The starting design is a 116-residue nanobody (VHH) directed at a NERD domain-containing protein from Tetragenococcus osmophilus. Numbering is sequential along each chain shown, rather than following an antibody scheme.

Target sequence: MRQESHDLQYLEVLFDRNGLTSEEVKEYQKLSKGYQGEVEFDKLCQYFLNEEMSILDDITLFWNKNVTQIDKIIASEKVIYIIDIKNYYGNYRYENHCWTVNENILSNNIYEQLLRTVHITQQLFSQNGVKKTVKGVLAFINPSSQIEIVDTVDVLTLSSMQISQWLMTLQVEFGSSLWQDVIKNYHIPSFLNLVASLSLSI

Starting nanobody: QVQLVESGGGLVRTGGSLRLSCAASGSSYGKYYVKWYRQAPGLQREWIATILDGGLRQYASSVEGRFTGSRENEETVYLYLNNLEPEDTAVYYCEVLFVGTLETYWGQGTQVTVSS

Predicted structure:
């Protein structure tokens, strides 16, 4: 089970003491909801997936002066799933390369961020001889969310109800862990460089 | 407090059938998911079936086509074991996840013995 970030722990202490501004309260609530959604997803994974599936949480990637955060990686025998977990509620719609929430346009394109991470991860793995396909998964864990995807996107998008169905299909897939597969195919120094480029402590 | 009770095990000849049930006592509220496992003597516990709310079912390859899960009401889940073989001899367990709380519970198991 993953731990709270240092920023969330800090804001939580100040919240308990009524020491936050109204803007800091909003930031605290945002971080707290995000963490709660990630924990809920972890519990579903623990229930549905067997112990041989390779699961990595809270991975930070560096690539070309960019930093990107991955909530969860699940590695099967042939596919590496890059999972972005959202604990949003409301009516979400994706159309014309744009997200709306209850008809209000969002400034950030959630799919674009995830697809960029998928491309980065695929390139890094290919450069290090990993032959698994990398796929993006956008998971809306909040049961109060409603999701409508009008445009075609190369991302598996899951509502709250669909997450359990998807995890159930994964439990029949067995394969070497990402790290075991890398070890078998690389010298130890190359593996350490891959780990350093994929995993940063938060 | 939730207690899970498996029942329906027993002794049966090769080719026979049994119906196992998994019932929760002390709680009947909300959606839940059921997984069935079995453990033969000296072996690790083996997943055999998952039954989701809404009728979706999945089975391990070792039992597919012979075992069928069913939810006939909100409080009881059945696992029908058909064409039983001696290799199916095991203690059968259910594991229940309550979707609203994401809490999991295990039963104590029911013995199935298949004679040749």

All structures and outcomes here are model-based predictions, and none has been tested experimentally.

The nanobody sits on a helical surface of the target. Its Y33, K35, E95, L97 and T104 surround target Y47, with Y33 also reaching target F48 and S164. In CDR2, T50, L52, L56 and Q58 cover a patch formed by target F48, Q165, M168 and V172. Framework W47 rests against target Q171, and L102 in CDR3 lies across target E40, K43 and L44. Each step mutates the current lead, the best design so far, and is compared with it.

## Step 1: position 33

The binder with Y to H at position 33 is predicted to bind far more avidly than the starting design. The CDR1 tyrosine lies against target Y47, F48 and S164, and its backbone hydrogen-bonds to Y47. Histidine gives up some contact with Y47 but keeps the rest and adds a hydrogen bond to S164. Binder K35 also gains one to the backbone of target F48. The smaller ring, with its polar nitrogens, probably suits the serine hydroxyl better. This variant becomes the current lead.

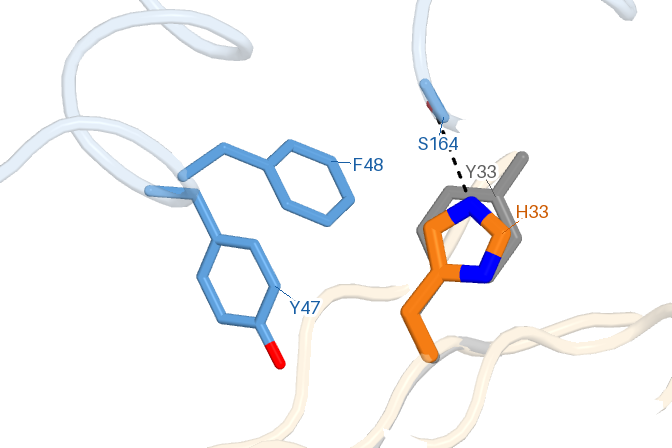
Y to H at position 33 beside target Y47, F48 and S164, with the old side chain gray, the new one orange and target residues blue. Throughout, dashed lines are the polar contacts of just the one model drawn; the discussion ignores those that don't recur across predictions.

## Step 2: positions 50 and 95

Given T to V at position 50 and E to Q at position 95, the model expects essentially unaltered binding. Valine, similar in shape to threonine, meets the same target F48 and M168. Glutamine retains the contact and backbone hydrogen bond with target Y47, suggesting that the charge at 95 matters little. Neither mutation is kept.

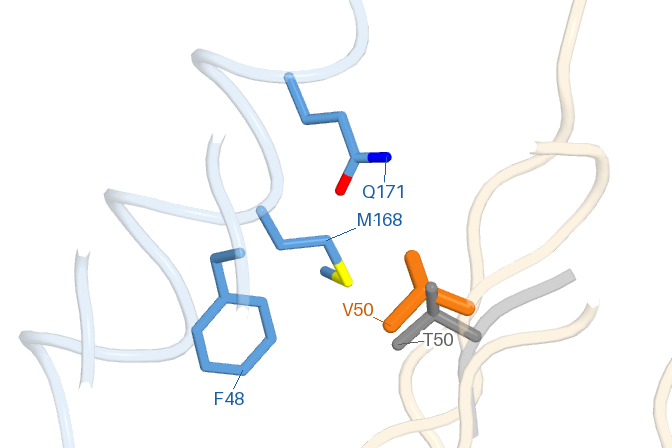
T to V at position 50, with target F48, M168 and Q171.

## Step 3: positions 56 and 57

In the computational screen, L to S at position 56 with R to T at position 57 is predicted to strengthen binding. In CDR2, serine replaces leucine's nonpolar contact with a hydrogen bond to target Q165, a natural match for an amide. Threonine grazes target M168, where arginine has no stable contact. The new bond may explain the gain, although the mutations are not tested separately. Both are carried forward.

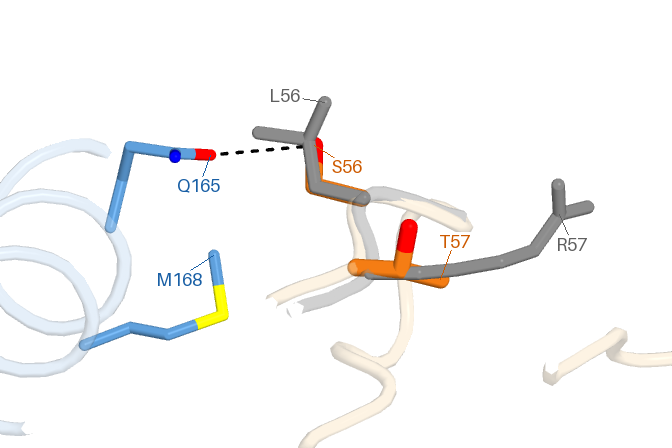
L to S at position 56 and R to T at position 57, with target Q165 and M168.

## Step 4: positions 31, 34, 54 and 58

The binder with K to R at position 31, V to A at 34, G to D at 54 and Q to G at 58 should, by prediction, bind more avidly than the current lead. In CDR1, position 31 stays clear of the target and 34 still only skims target Y47. In CDR2, D54 forms a hydrogen bond to target Q165 as S56 loses its own. G58 gives up most of glutamine's contact with target M168 and V172, while binder T50 gains a hydrogen bond to target Q171. Removing bulk may let the loop settle differently, but no single mutation can be credited. All four enter the current lead.

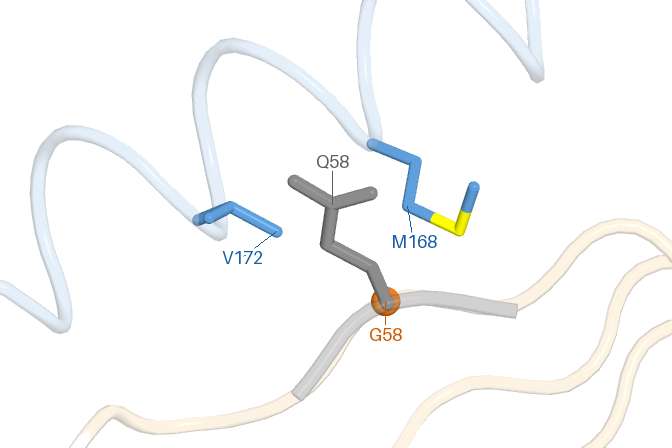
Q to G at position 58, with target M168 and V172.

## Step 5: positions 52 and 102

Given L to Q at position 52 and L to H at position 102, the model expects diminished binding. L52 nestles among target F48, S164, Q165 and M168, and the polar glutamine loses F48. H102 hydrogen-bonds to target E40 and still meets K43 and L44. That bond apparently does not offset the loss of hydrophobic surface, though either mutation could be responsible. Both leucines stay.

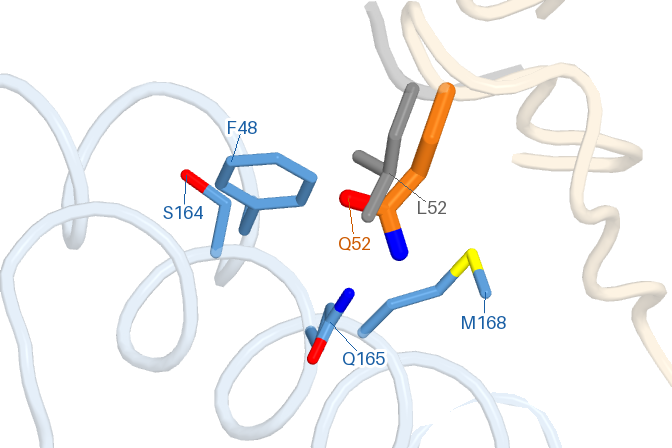
L to Q at position 52, with target F48, S164, Q165 and M168.

## Step 6: positions 33, 95, 97 and 102

Combining H to P at position 33, E to M at 95, L to N at 97 and L to D at 102 is predicted to weaken binding greatly. The variant cannot be placed reliably on the target, so its contacts are unknown. Proline lacks both histidine's ring nitrogens and a backbone NH. N97 and D102 put polar groups where leucines cover target L44, and D102 could repel target E40. Any of these might contribute, and the set is discarded.

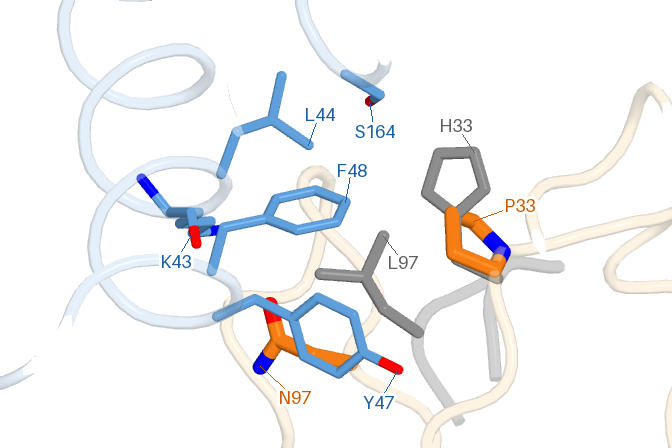
H to P at position 33 and L to N at position 97, overlaid on the earlier design's pose, with target K43, L44, Y47, F48 and S164.

## Step 7: positions 57 and 101

The binder with T to V at position 57 and T to S at position 101 is expected to bind about as avidly as the current lead. Either residue at 57 only brushes target M168, and 101 in CDR3 makes no lasting contact. These conservative, peripheral mutations are not retained.

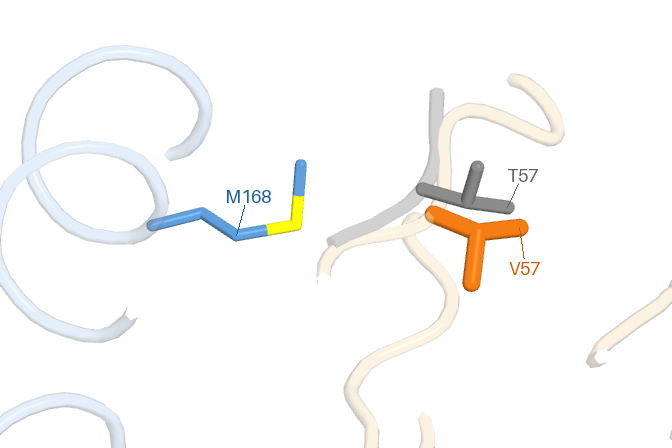
T to V at position 57, with target M168.

## Step 8: positions 59 and 101

Given Y to R at position 59 and T to S at position 101, the model expects little change in binding. Arginine, like tyrosine, has only marginal contact with target V172, and S101 again stays off the target. The added charge seems to find no partner, and the current lead stands.

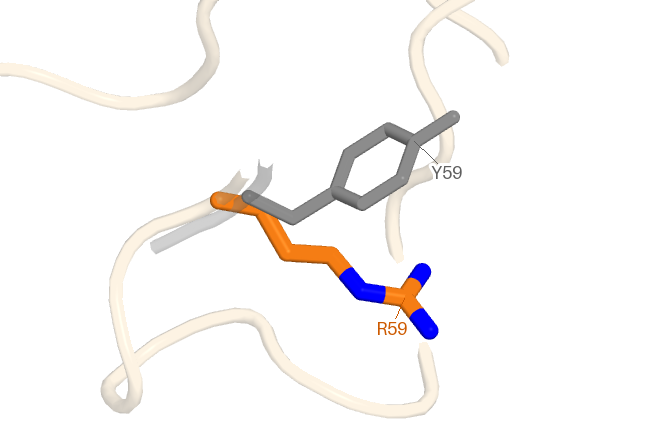
Y to R at position 59, with no target residue close enough to be drawn.

## Step 9: position 52

In the screen, L to G at position 52 is predicted to weaken binding. Glycine loses target F48, S164 and Q165 and keeps only a faint contact with M168. This single mutation isolates the value of the leucine, which probably fills the space between these residues and shields their nonpolar surfaces from water. L52 is retained.

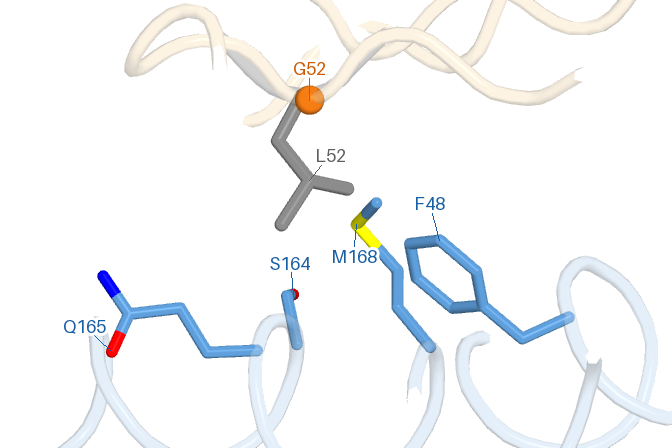
L to G at position 52, with target F48, S164, Q165 and M168.

## Step 10: positions 52 and 58

The binder with L to Q at position 52 and G to L at position 58 is predicted to bind far less avidly than the current lead. Q52 now reaches only target M168. L58 presses against target M168, Q171 and V172, but binder H33, W47 and T50 lose their packing against target S164, V172 and M168, respectively. The drop exceeds that in step 5, which also has Q52, suggesting that bulk at 58 may prop the surfaces apart. The pair is dropped.

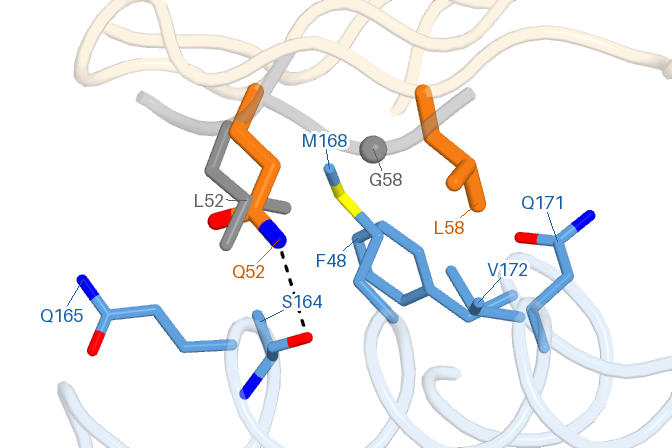
L to Q at position 52 and G to L at position 58, with target F48, S164, Q165, M168, Q171 and V172.

## Step 11: positions 34, 54, 97 and 101

Given A to V at position 34, D to E at 54, L to I at 97 and T to D at 101, the model expects much the same binding. E54 preserves the hydrogen bond to target Q165, and V34 remains at the fringe of target Y47. I97 keeps Y47 but loses target L44, while D101 just reaches target K43. Binder H33 also loses some contact with Y47. These shifts appear minor or mutually offsetting, and none is adopted.

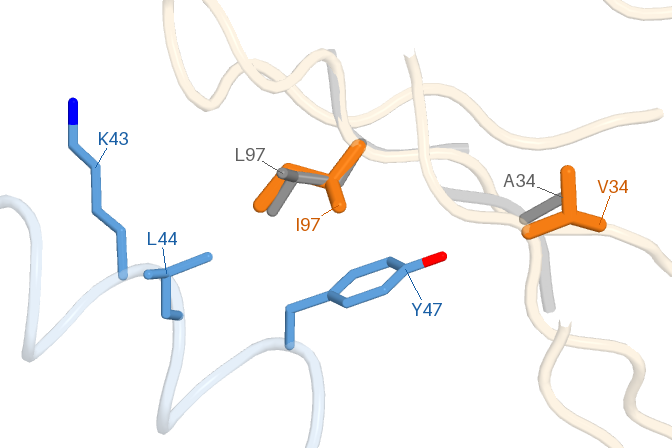
L to I at position 97 and A to V at position 34, with target K43, L44 and Y47.

## Step 12: position 56

S to E at position 56 is predicted to leave binding about unchanged. With D54 now engaging target Q165, both serine and glutamate only skirt Q165 and M168, which probably explains the tolerance. Serine stays.

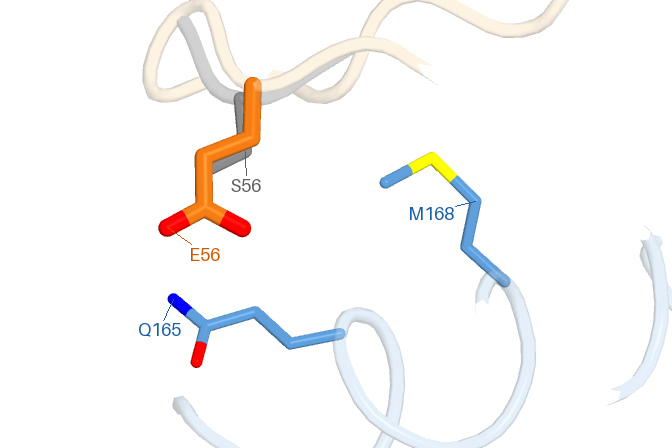
S to E at position 56, with target Q165 and M168.

## Step 13: positions 52, 56, 58 and 96

The binder with L to A at position 52, S to A at 56, G to N at 58 and V to F at 96 is expected to bind far less avidly than the current lead. A52 retains only target M168, and binder H33 no longer lies closely against target S164. A56 and F96 hardly meet the target. N58 contacts target M168 and V172 and hydrogen-bonds to Q171 and the M168 backbone, while the backbone of binder A34 bonds to target Y47. These additions apparently cannot compensate for the space vacated at 52, though the other mutations may share the cost. The variant is set aside.

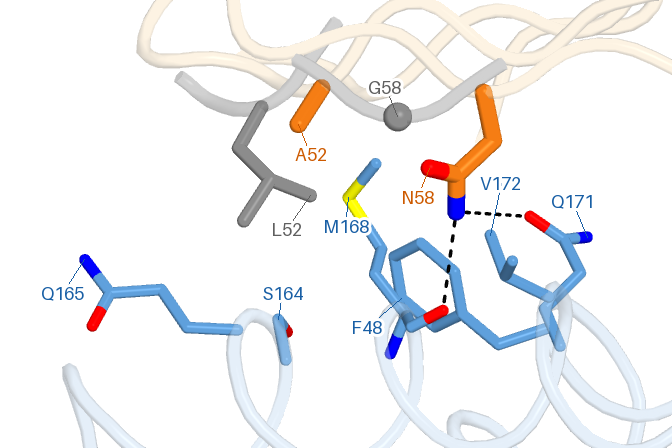
L to A at position 52 and G to N at position 58, with target F48, S164, Q165, M168, Q171 and V172.

## Step 14: positions 95 and 97

Given E to L at position 95 and L to M at position 97, the model expects roughly unaltered binding. L95 keeps the contact with target Y47 and the backbone hydrogen bond, which needs no particular side chain. M97 still covers target L44 and Y47 and extends to K43, and binder A34 gains a backbone hydrogen bond to Y47. The extra contacts bring no clear predicted benefit, so the current lead remains.

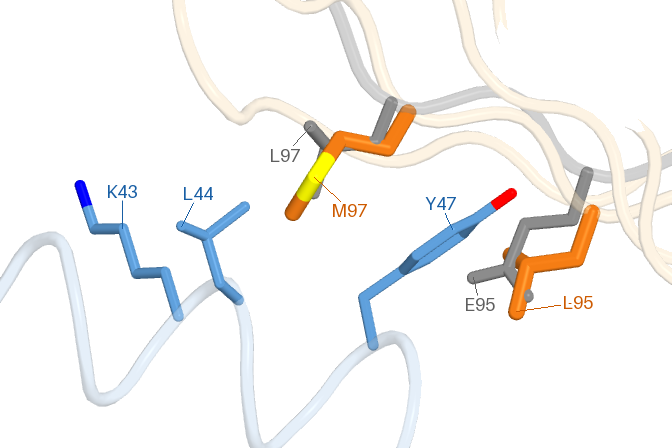
L to M at position 97 and E to L at position 95, with target K43, L44 and Y47.

## Step 15: positions 52 and 96

In the screen, L to Y at position 52 with V to W at position 96 is predicted to weaken binding severely. No dependable bound arrangement emerges. Tyrosine may be too large for leucine's space beside target F48 and M168. V96 scarcely meets target Y47, but tryptophan there could disturb the nanobody's own packing. Neither mutation is kept.

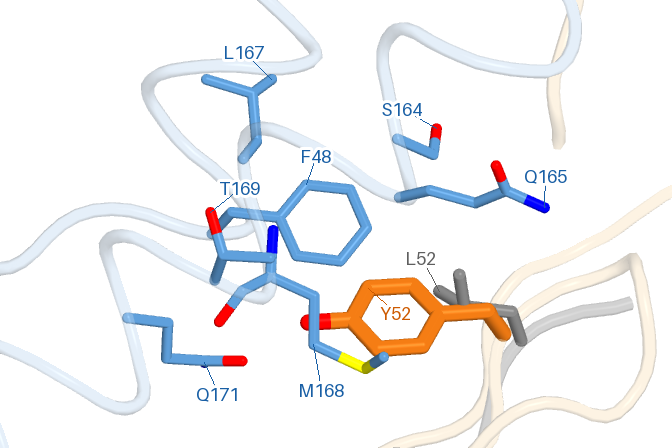
L to Y at position 52, overlaid on the earlier design's pose, with target F48, S164, Q165, L167, M168, T169 and Q171.

## The final design

The best design is the one from step 4, which differs from the start by R31, H33, A34, D54, S56, T57 and G58. Its interface is modelled with confidence, and it is predicted to bind far more strongly than the starting nanobody.

Final nanobody: QVQLVESGGGLVRTGGSLRLSCAASGSSYGRYHAKWYRQAPGLQREWIATILDDGSTGYASSVEGRFTGSRENEETVYLYLNNLEPEDTAVYYCEVLFVGTLETYWGQGTQVTVSS

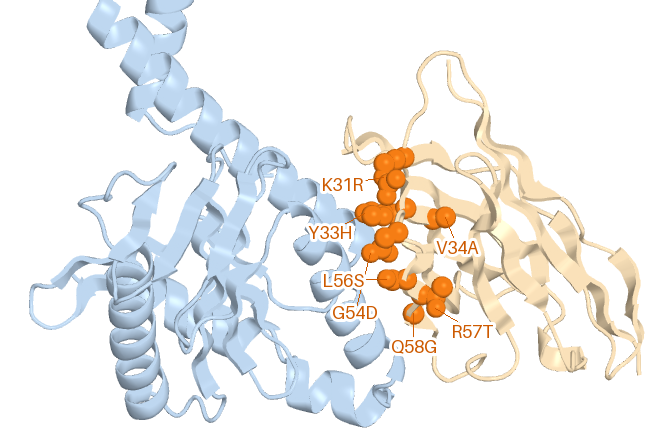
The whole final complex, with the target pale blue, the binder pale orange and side chains that differ from the start as orange spheres.

## What the target wants

The predictions favor a binder that encloses target Y47 and fills the neighboring space between target F48 and M168. Binder positions 33, 35, 95, 97 and 104 surround Y47. Histidine at 33, which also hydrogen-bonds to target S164, gives the clearest single gain, and K35 bonds to the target backbone. Position 95 accepts glutamate, glutamine or leucine, and 97 accepts leucine, isoleucine or methionine. At 52, the predictions favor the medium-sized hydrophobic leucine, since every variant with a smaller, polar or aromatic replacement fares worse.

Around this core, the favored design offers target Q165 a hydrogen-bond partner, either aspartate or glutamate at 54. It places W47 and T50 against target Q171, keeps position 58 small and covers target L44 with L102. Positions 56, 57, 59 and 101 tolerate some variation. Proline at 33, polar residues at 97 or 102, and added bulk at 58 or 96 are best treated with caution, although each appears only alongside other suspect mutations. Above all, the predictions argue against trading the hydrophobic fit at 52 for extra hydrogen bonds at the edge.